The target is a DUF551 domain-containing protein from Acetobacter.

Target sequence: MTDPRIEAAVEAAWSNTFQFKEGISFPQYQNKSPEASAEFHKAITLALAAADAAAWRPIETAPRNRTDILAKTRADIFPDAHNRSGWNDRYVVIRHEGIVNDGFDMGWSVAAPVGYGGMPDEWFVGWQPLPAPPTGGGNG

Starting nanobody, numbered sequentially along the chain: EVQLVESGGGLVQAGGSLRLSCAASGSISNARYVGWYRQAPGKQRVVVASINWFDITRYSNSVKGRFTISRDNAKNTVYLQMNSLKPEDTAVYYCWLLNNDRDEYWGQGTQVTVSS

All structures and changes in binding described here come from computation, not experiment.

## Variant 1: positions 32, 33 and 56

The binder receives aspartate in place of Arg32, arginine in place of Tyr33 and valine in place of Ile56. On the target, Arg32 pairs with Glu97, Tyr33 hydrogen-bonds to the Met106 backbone, and Ile56 has no lasting partner. The combination is computed to be favorable and becomes the parent. Arg33 takes over both bonds, Asp32 bonds to the target's Gly117 backbone, and Val56 meets target Pro120. Uniting both bonds in one residue may help, though no substitution is isolated.

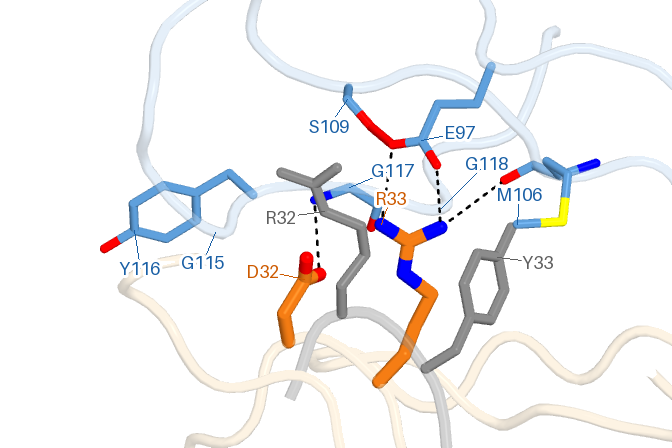
Arg33 and Asp32 (orange) replace the old side chains (gray) near target Glu97, Met106 and Gly117 (blue). Throughout, dashed lines are the polar contacts of just the one model drawn; a bond that most other predictions lack is treated as absent in the text.

## Variant 2: positions 32, 33 and 54

Methionine in place of Asp32 and tyrosine in place of Arg33 alter the CDR1 residues holding target Gly117 and Glu97. Lysine in place of Phe54 alters a CDR2 contact with target Met119, Pro120 and Trp123. The variant underperforms badly in silico. No reliable binding geometry emerges, so contacts cannot explain the loss.

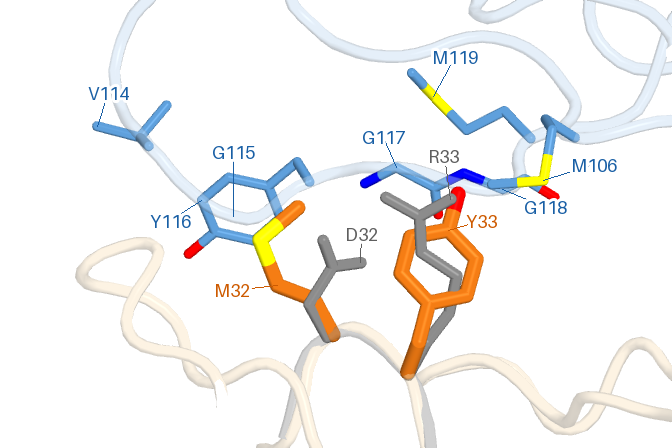
Tyr33 and Met32, overlaid on the parent's pose, near target Met106 and Gly117.

## Variant 3: position 32

Tyrosine in place of Asp32 enlarges a residue lying against target Gly115 and Gly117. This is predicted to be very damaging. The ring reaches target Ser109 and Tyr116, but binder Arg33 loses its salt bridge, suggesting that bulk here displaces a more valuable neighbor.

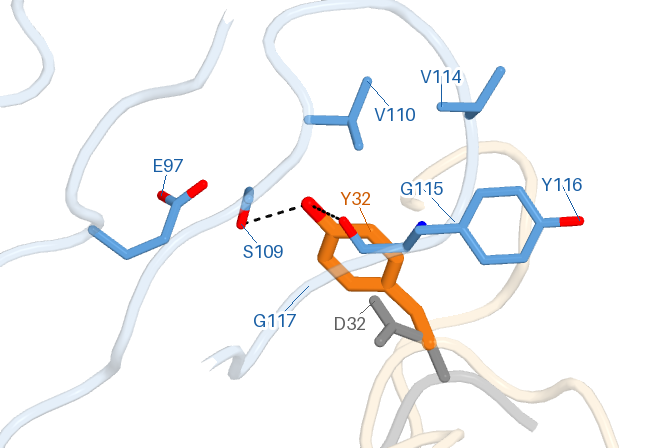
Tyr32 with target Glu97, Ser109 and Tyr116.

## Variant 4: positions 33, 52 and 54

This variant has tryptophan in place of Arg33, tyrosine in place of Asn52 and tryptophan in place of Phe54. The originals engage, respectively, the target's Glu97, its Gly117–Gly118 backbone and its patch around Trp123. The set is expected to hurt. Trp33 meets target Tyr116, Tyr52 rests on target Gly118, and Trp54 only grazes target Phe78, probably a poor return for the lost polar bonds.

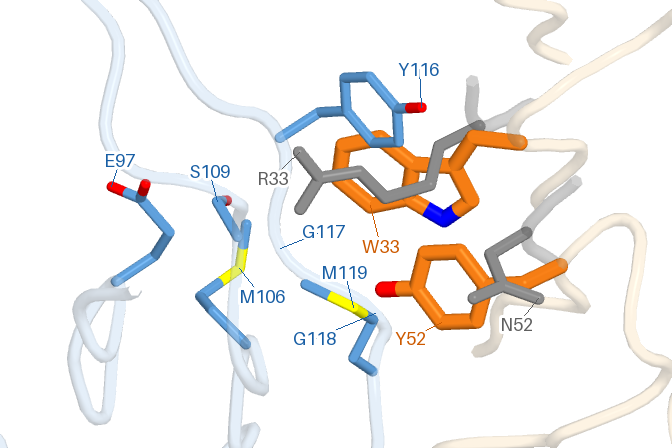
Trp33 and Tyr52 near target Glu97, Tyr116 and Gly118.

## Variant 5: positions 32, 54 and 102

The binder takes methionine in place of Asp32, aspartate in place of Phe54 and leucine in place of Arg102. The first two adjoin target Gly117 and Trp123, while Arg102 in CDR3 pairs with target Glu97. The result is computed to be highly unfavorable. Without a dependable model of the complex, the cause stays open.

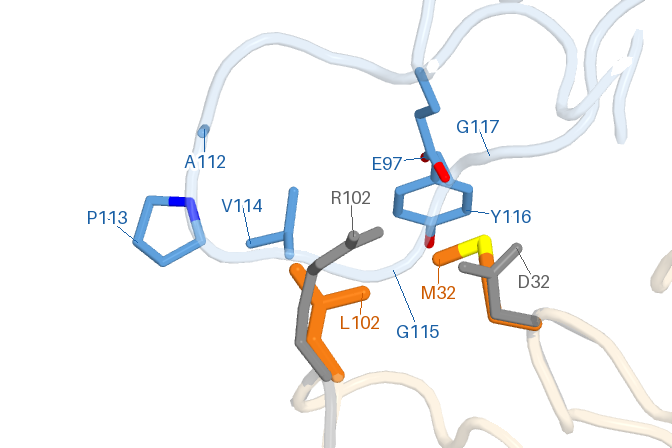
Leu102 and Met32, overlaid on the parent's pose, near target Glu97, Pro113 and Gly115.

## Variant 6: position 54

Aspartate in place of Phe54 now stands alone, removing the ring that lies against target Met119, Pro120 and Trp123. It is predicted to be severely damaging, and the binder finds no convincing placement. A short, charged side chain presumably cannot cover this hydrophobic patch, which could also account for variant 5.

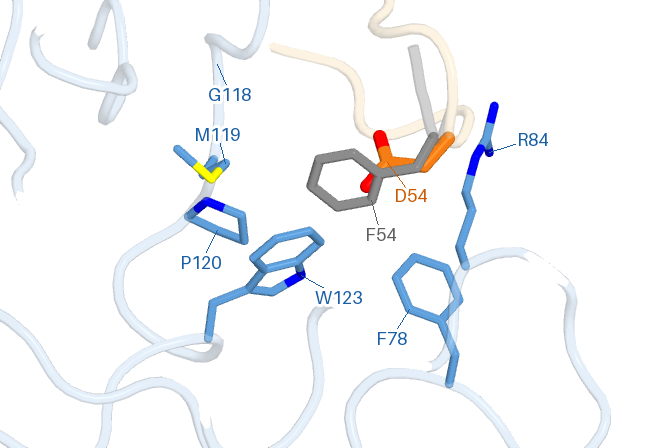
Asp54, overlaid on the parent's pose, near target Met119, Pro120 and Trp123.

## Variant 7: positions 32, 52 and 54

Threonine in place of Asp32 and tyrosine in place of Asn52 change residues bonded to the target's Gly117 backbone; tyrosine in place of Phe54 adds a hydroxyl near target Trp123. The variant underperforms in silico. Thr32 disengages, the tyrosines meet target Gly118 and Phe78, and binder Arg33 loses its bonds. The weakened polar network is a likely cause.

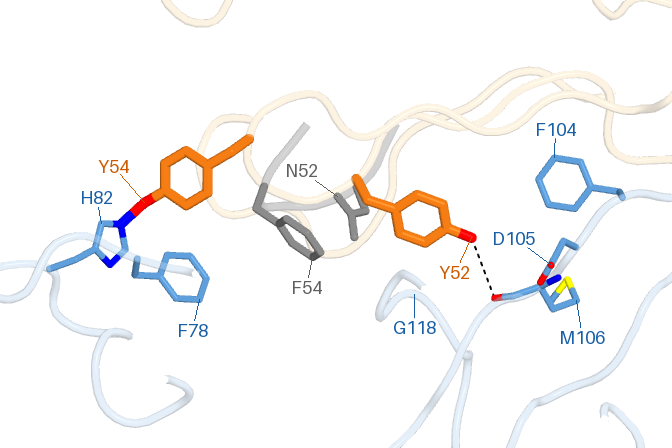
Tyr54 and Tyr52 near target Phe78 and Gly118, with the parent overlaid on the new pose.

## Variant 8: positions 32, 52 and 99

Here the binder carries glutamine in place of Asp32, proline in place of Asn52 and aspartate in place of Asn99. The first two bond to the target's Gly117 backbone, whereas Asn99 only brushes target Gly115. The changes are expected to hurt greatly. Gln32 bonds to target Gly115 instead, Asp99 stays detached, and Pro52 cannot donate hydrogen bonds. Binder Arg33 also loses its salt bridge, so several losses may add up.

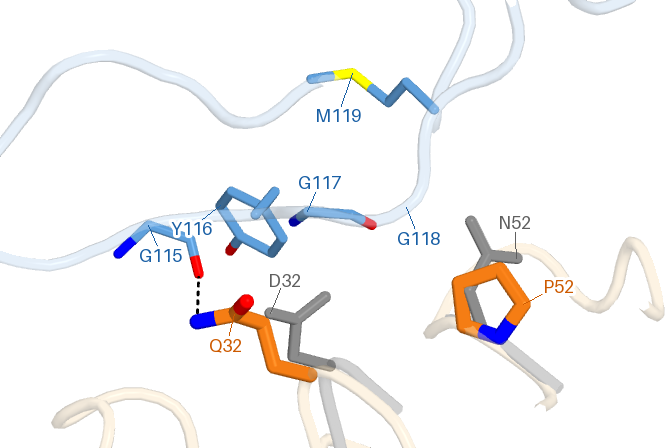
Gln32 and Pro52 along target Gly115 to Met119.

## Variant 9: position 99

Histidine in place of Asn99 changes a CDR3 residue in marginal contact with target Gly115. It is computed to be unfavorable. His99 finds no steady partner, yet binder Asp32 and Arg33 lose their bonds to target Gly117 and Glu97. The effect appears indirect, perhaps through loop shape.

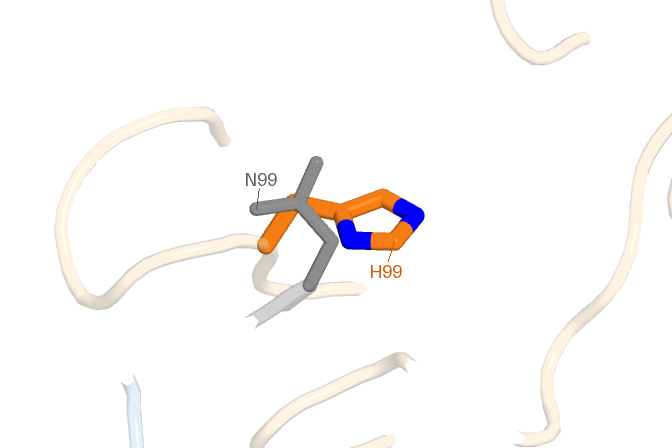
His99, with no target residue close enough to draw.

## Variant 10: position 102

Leucine in place of Arg102 removes a charge paired with target Glu97, on a side chain that also touches target Pro113 and Val114. The substitution is predicted to be tolerated, with no clear gain, and the parent stays. Leucine keeps the nonpolar contacts, so this salt bridge seems dispensable.

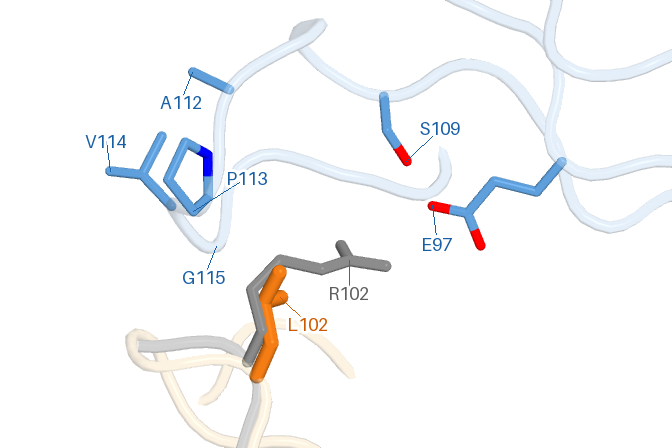
Leu102 with target Glu97, Pro113 and Val114.

## Variant 11: position 100

Leucine in place of Asn100 alters a CDR3 residue whose backbone hydrogen-bonds to that of target Gly115. The variant outperforms in silico and becomes the parent. The bond survives, and leucine settles against target Gly115 and Tyr116, probably adding hydrophobic burial at little cost.

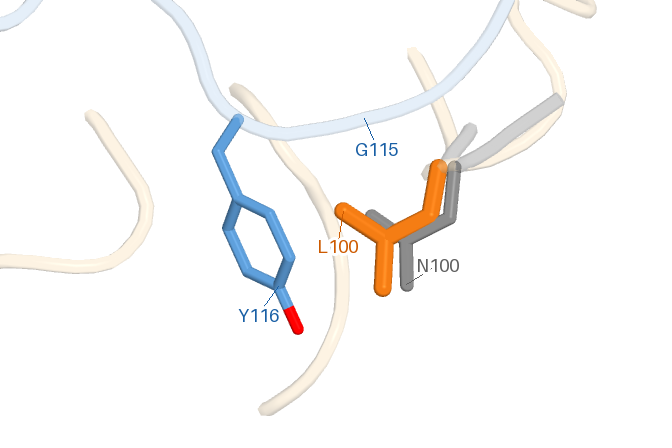
Leu100 with target Gly115 and Tyr116.

## Variant 12: positions 33, 54 and 59

The substitutions are proline in place of Arg33, tryptophan in place of Phe54 and valine in place of Tyr59. Arg33 pairs with target Glu97, Phe54 now touches target Phe78 and Trp123, and Tyr59 skims target Phe104. Together they are predicted to be very damaging. Trp54 spreads onto target Arg84, Trp87 and Tyr116, and Val59 remains peripheral, but Pro33 disengages. Broader aromatic contact apparently fails to offset the losses.

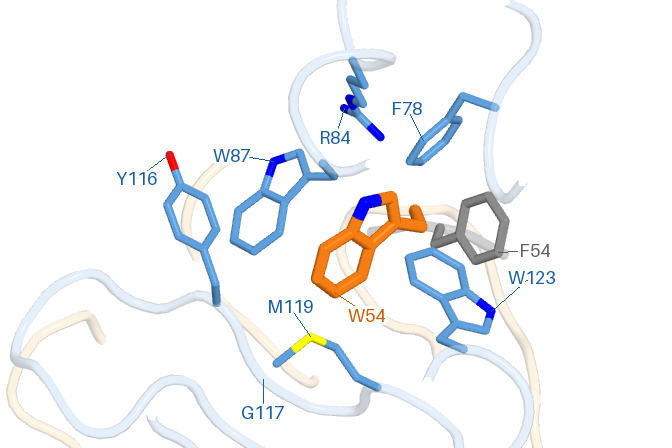
Trp54 among target Phe78, Arg84, Trp87 and Trp123.

## Variant 13: positions 30, 58 and 102

The binder gets lysine in place of Asn30, glutamate in place of Arg58 and tyrosine in place of Arg102. Asn30 has no stable contact, while the arginines pair with target Asp105 and Glu97, respectively. The outcome is computed to be strongly unfavorable. The binder shifts, Tyr102 meets target Tyr116, and Arg33 loses its salt bridge. Glu58 sits near target Asp105, so repulsion may contribute.

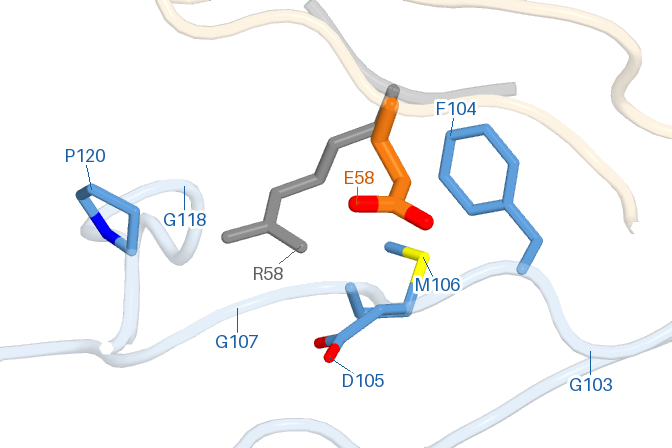
Glu58 with target Phe104 and Asp105.

## Variant 14: positions 32, 33 and 52

Threonine in place of Asp32, methionine in place of Arg33 and methionine in place of Asn52 change residues bonded to target Glu97, Gly117 and Gly118. The variant underperforms by a wide margin in silico. Thr32 makes only glancing contact, and the methionines cover much the same surface without those bonds. Exposed backbone and a carboxylate probably need polar partners.

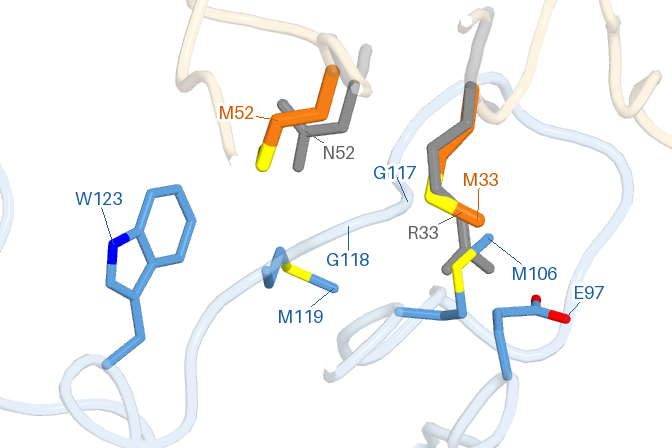
Met33 and Met52 near target Glu97, Gly117 and Gly118, with the parent overlaid on the new pose.

## Variant 15: position 58

Phenylalanine in place of Arg58 removes a CDR2 side chain that pairs with target Asp105, bonds to nearby backbone and touches target Phe104. It is expected to hurt considerably. The ring contacts target Phe104, Asp105 and Pro120, but binder Arg33 and Ser60 lose their bonds to target Glu97 and Asp102. A rigid, nonpolar group may fit poorly enough to disturb distant contacts.

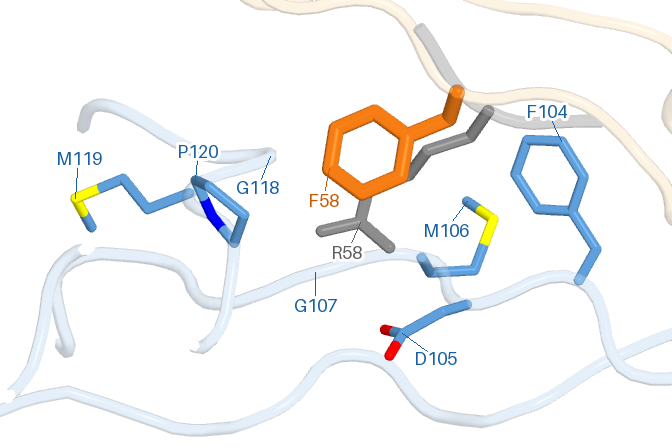
Phe58 with target Phe104, Asp105 and Pro120.

## Variant 16: positions 31, 53 and 58

This variant has valine in place of Ala31, valine in place of Trp53 and asparagine in place of Arg58. Ala31 has no steady partner, Trp53 lies among target Arg84, Trp87, Tyr116 and Trp123, and Arg58 pairs with target Asp105. The set is predicted to be advantageous and becomes the parent. Val31 stays free, Val53 retains target Arg84 and Tyr116, and Asn58 keeps only target Phe104. Binder Phe54 gains target Arg84, Trp87 and Tyr116, perhaps using room that Trp53 vacates, although no single substitution can be credited.

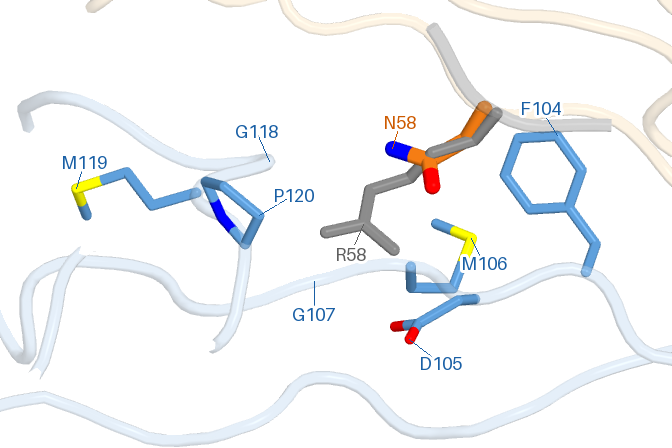
Asn58 with target Phe104 and Asp105.

## Variant 17: position 33

Lysine in place of Arg33 keeps the charge of a residue that engages target Glu97, Met106, Gly117 and Gly118. It is computed to be highly unfavorable. Of these contacts, only the bond to the Met106 backbone remains. Arginine's longer reach and broad guanidinium group probably let it span partners that lysine cannot.

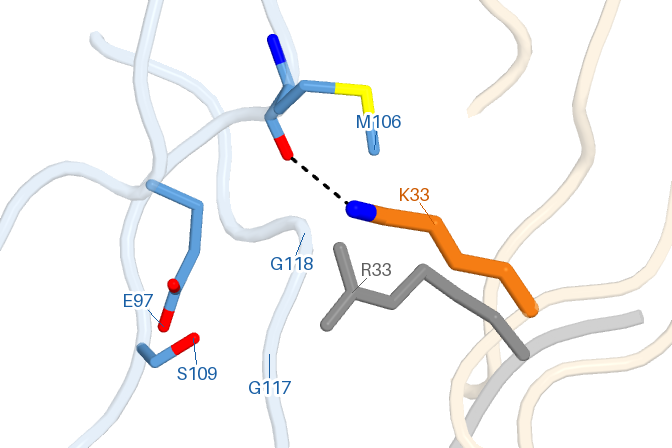
Lys33 with target Glu97, Met106 and Gly117.

## What the target asks of a binder

The best design is variant 16, which also carries the substitutions of variants 1 and 11. It far outperforms the starting nanobody in silico, though its modelled interface is only moderately certain.

Final sequence: EVQLVESGGGLVQAGGSLRLSCAASGSISNVDRVGWYRQAPGKQRVVVASINVFDVTNYSNSVKGRFTISRDNAKNTVYLQMNSLKPEDTAVYYCWLLNLDRDEYWGQGTQVTVSS

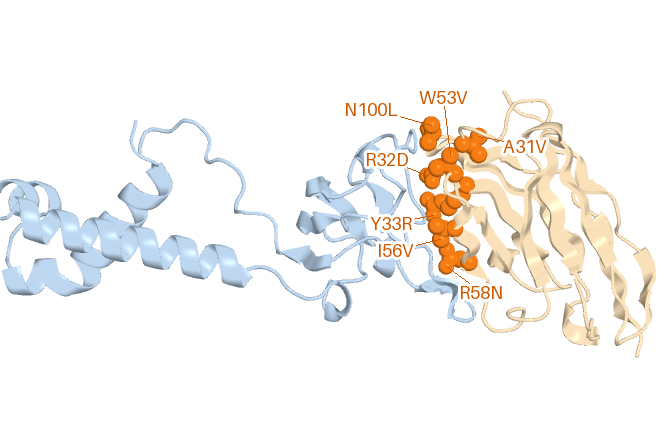
The final complex, with the target pale blue, the binder pale orange and side chains that differ from the start as orange spheres.

The predictions favor arginine at binder position 33, bridging target Glu97 and the Met106 backbone, with the small polar Asp32 and Asn52 bonding to the target's Gly117–Gly118 loop. They favor hydrophobic side chains nearby: Phe54 in the target's aromatic patch of Phe78, Trp87 and Trp123, and Leu100 against target Tyr116. Smaller residues serve at binder positions 53, 56 and 58, and framework residues 60 to 62 hold target Asp102. The binder's salt bridges from positions 58 and 102 appear optional.

The predictions disfavor tyrosine at binder position 32, lysine at 33, aspartate at 54, phenylalanine at 58 and histidine at 99, and possibly an acid facing target Asp105. Added contacts are not expected to pay when they cost the pairing of binder Arg33 with target Glu97.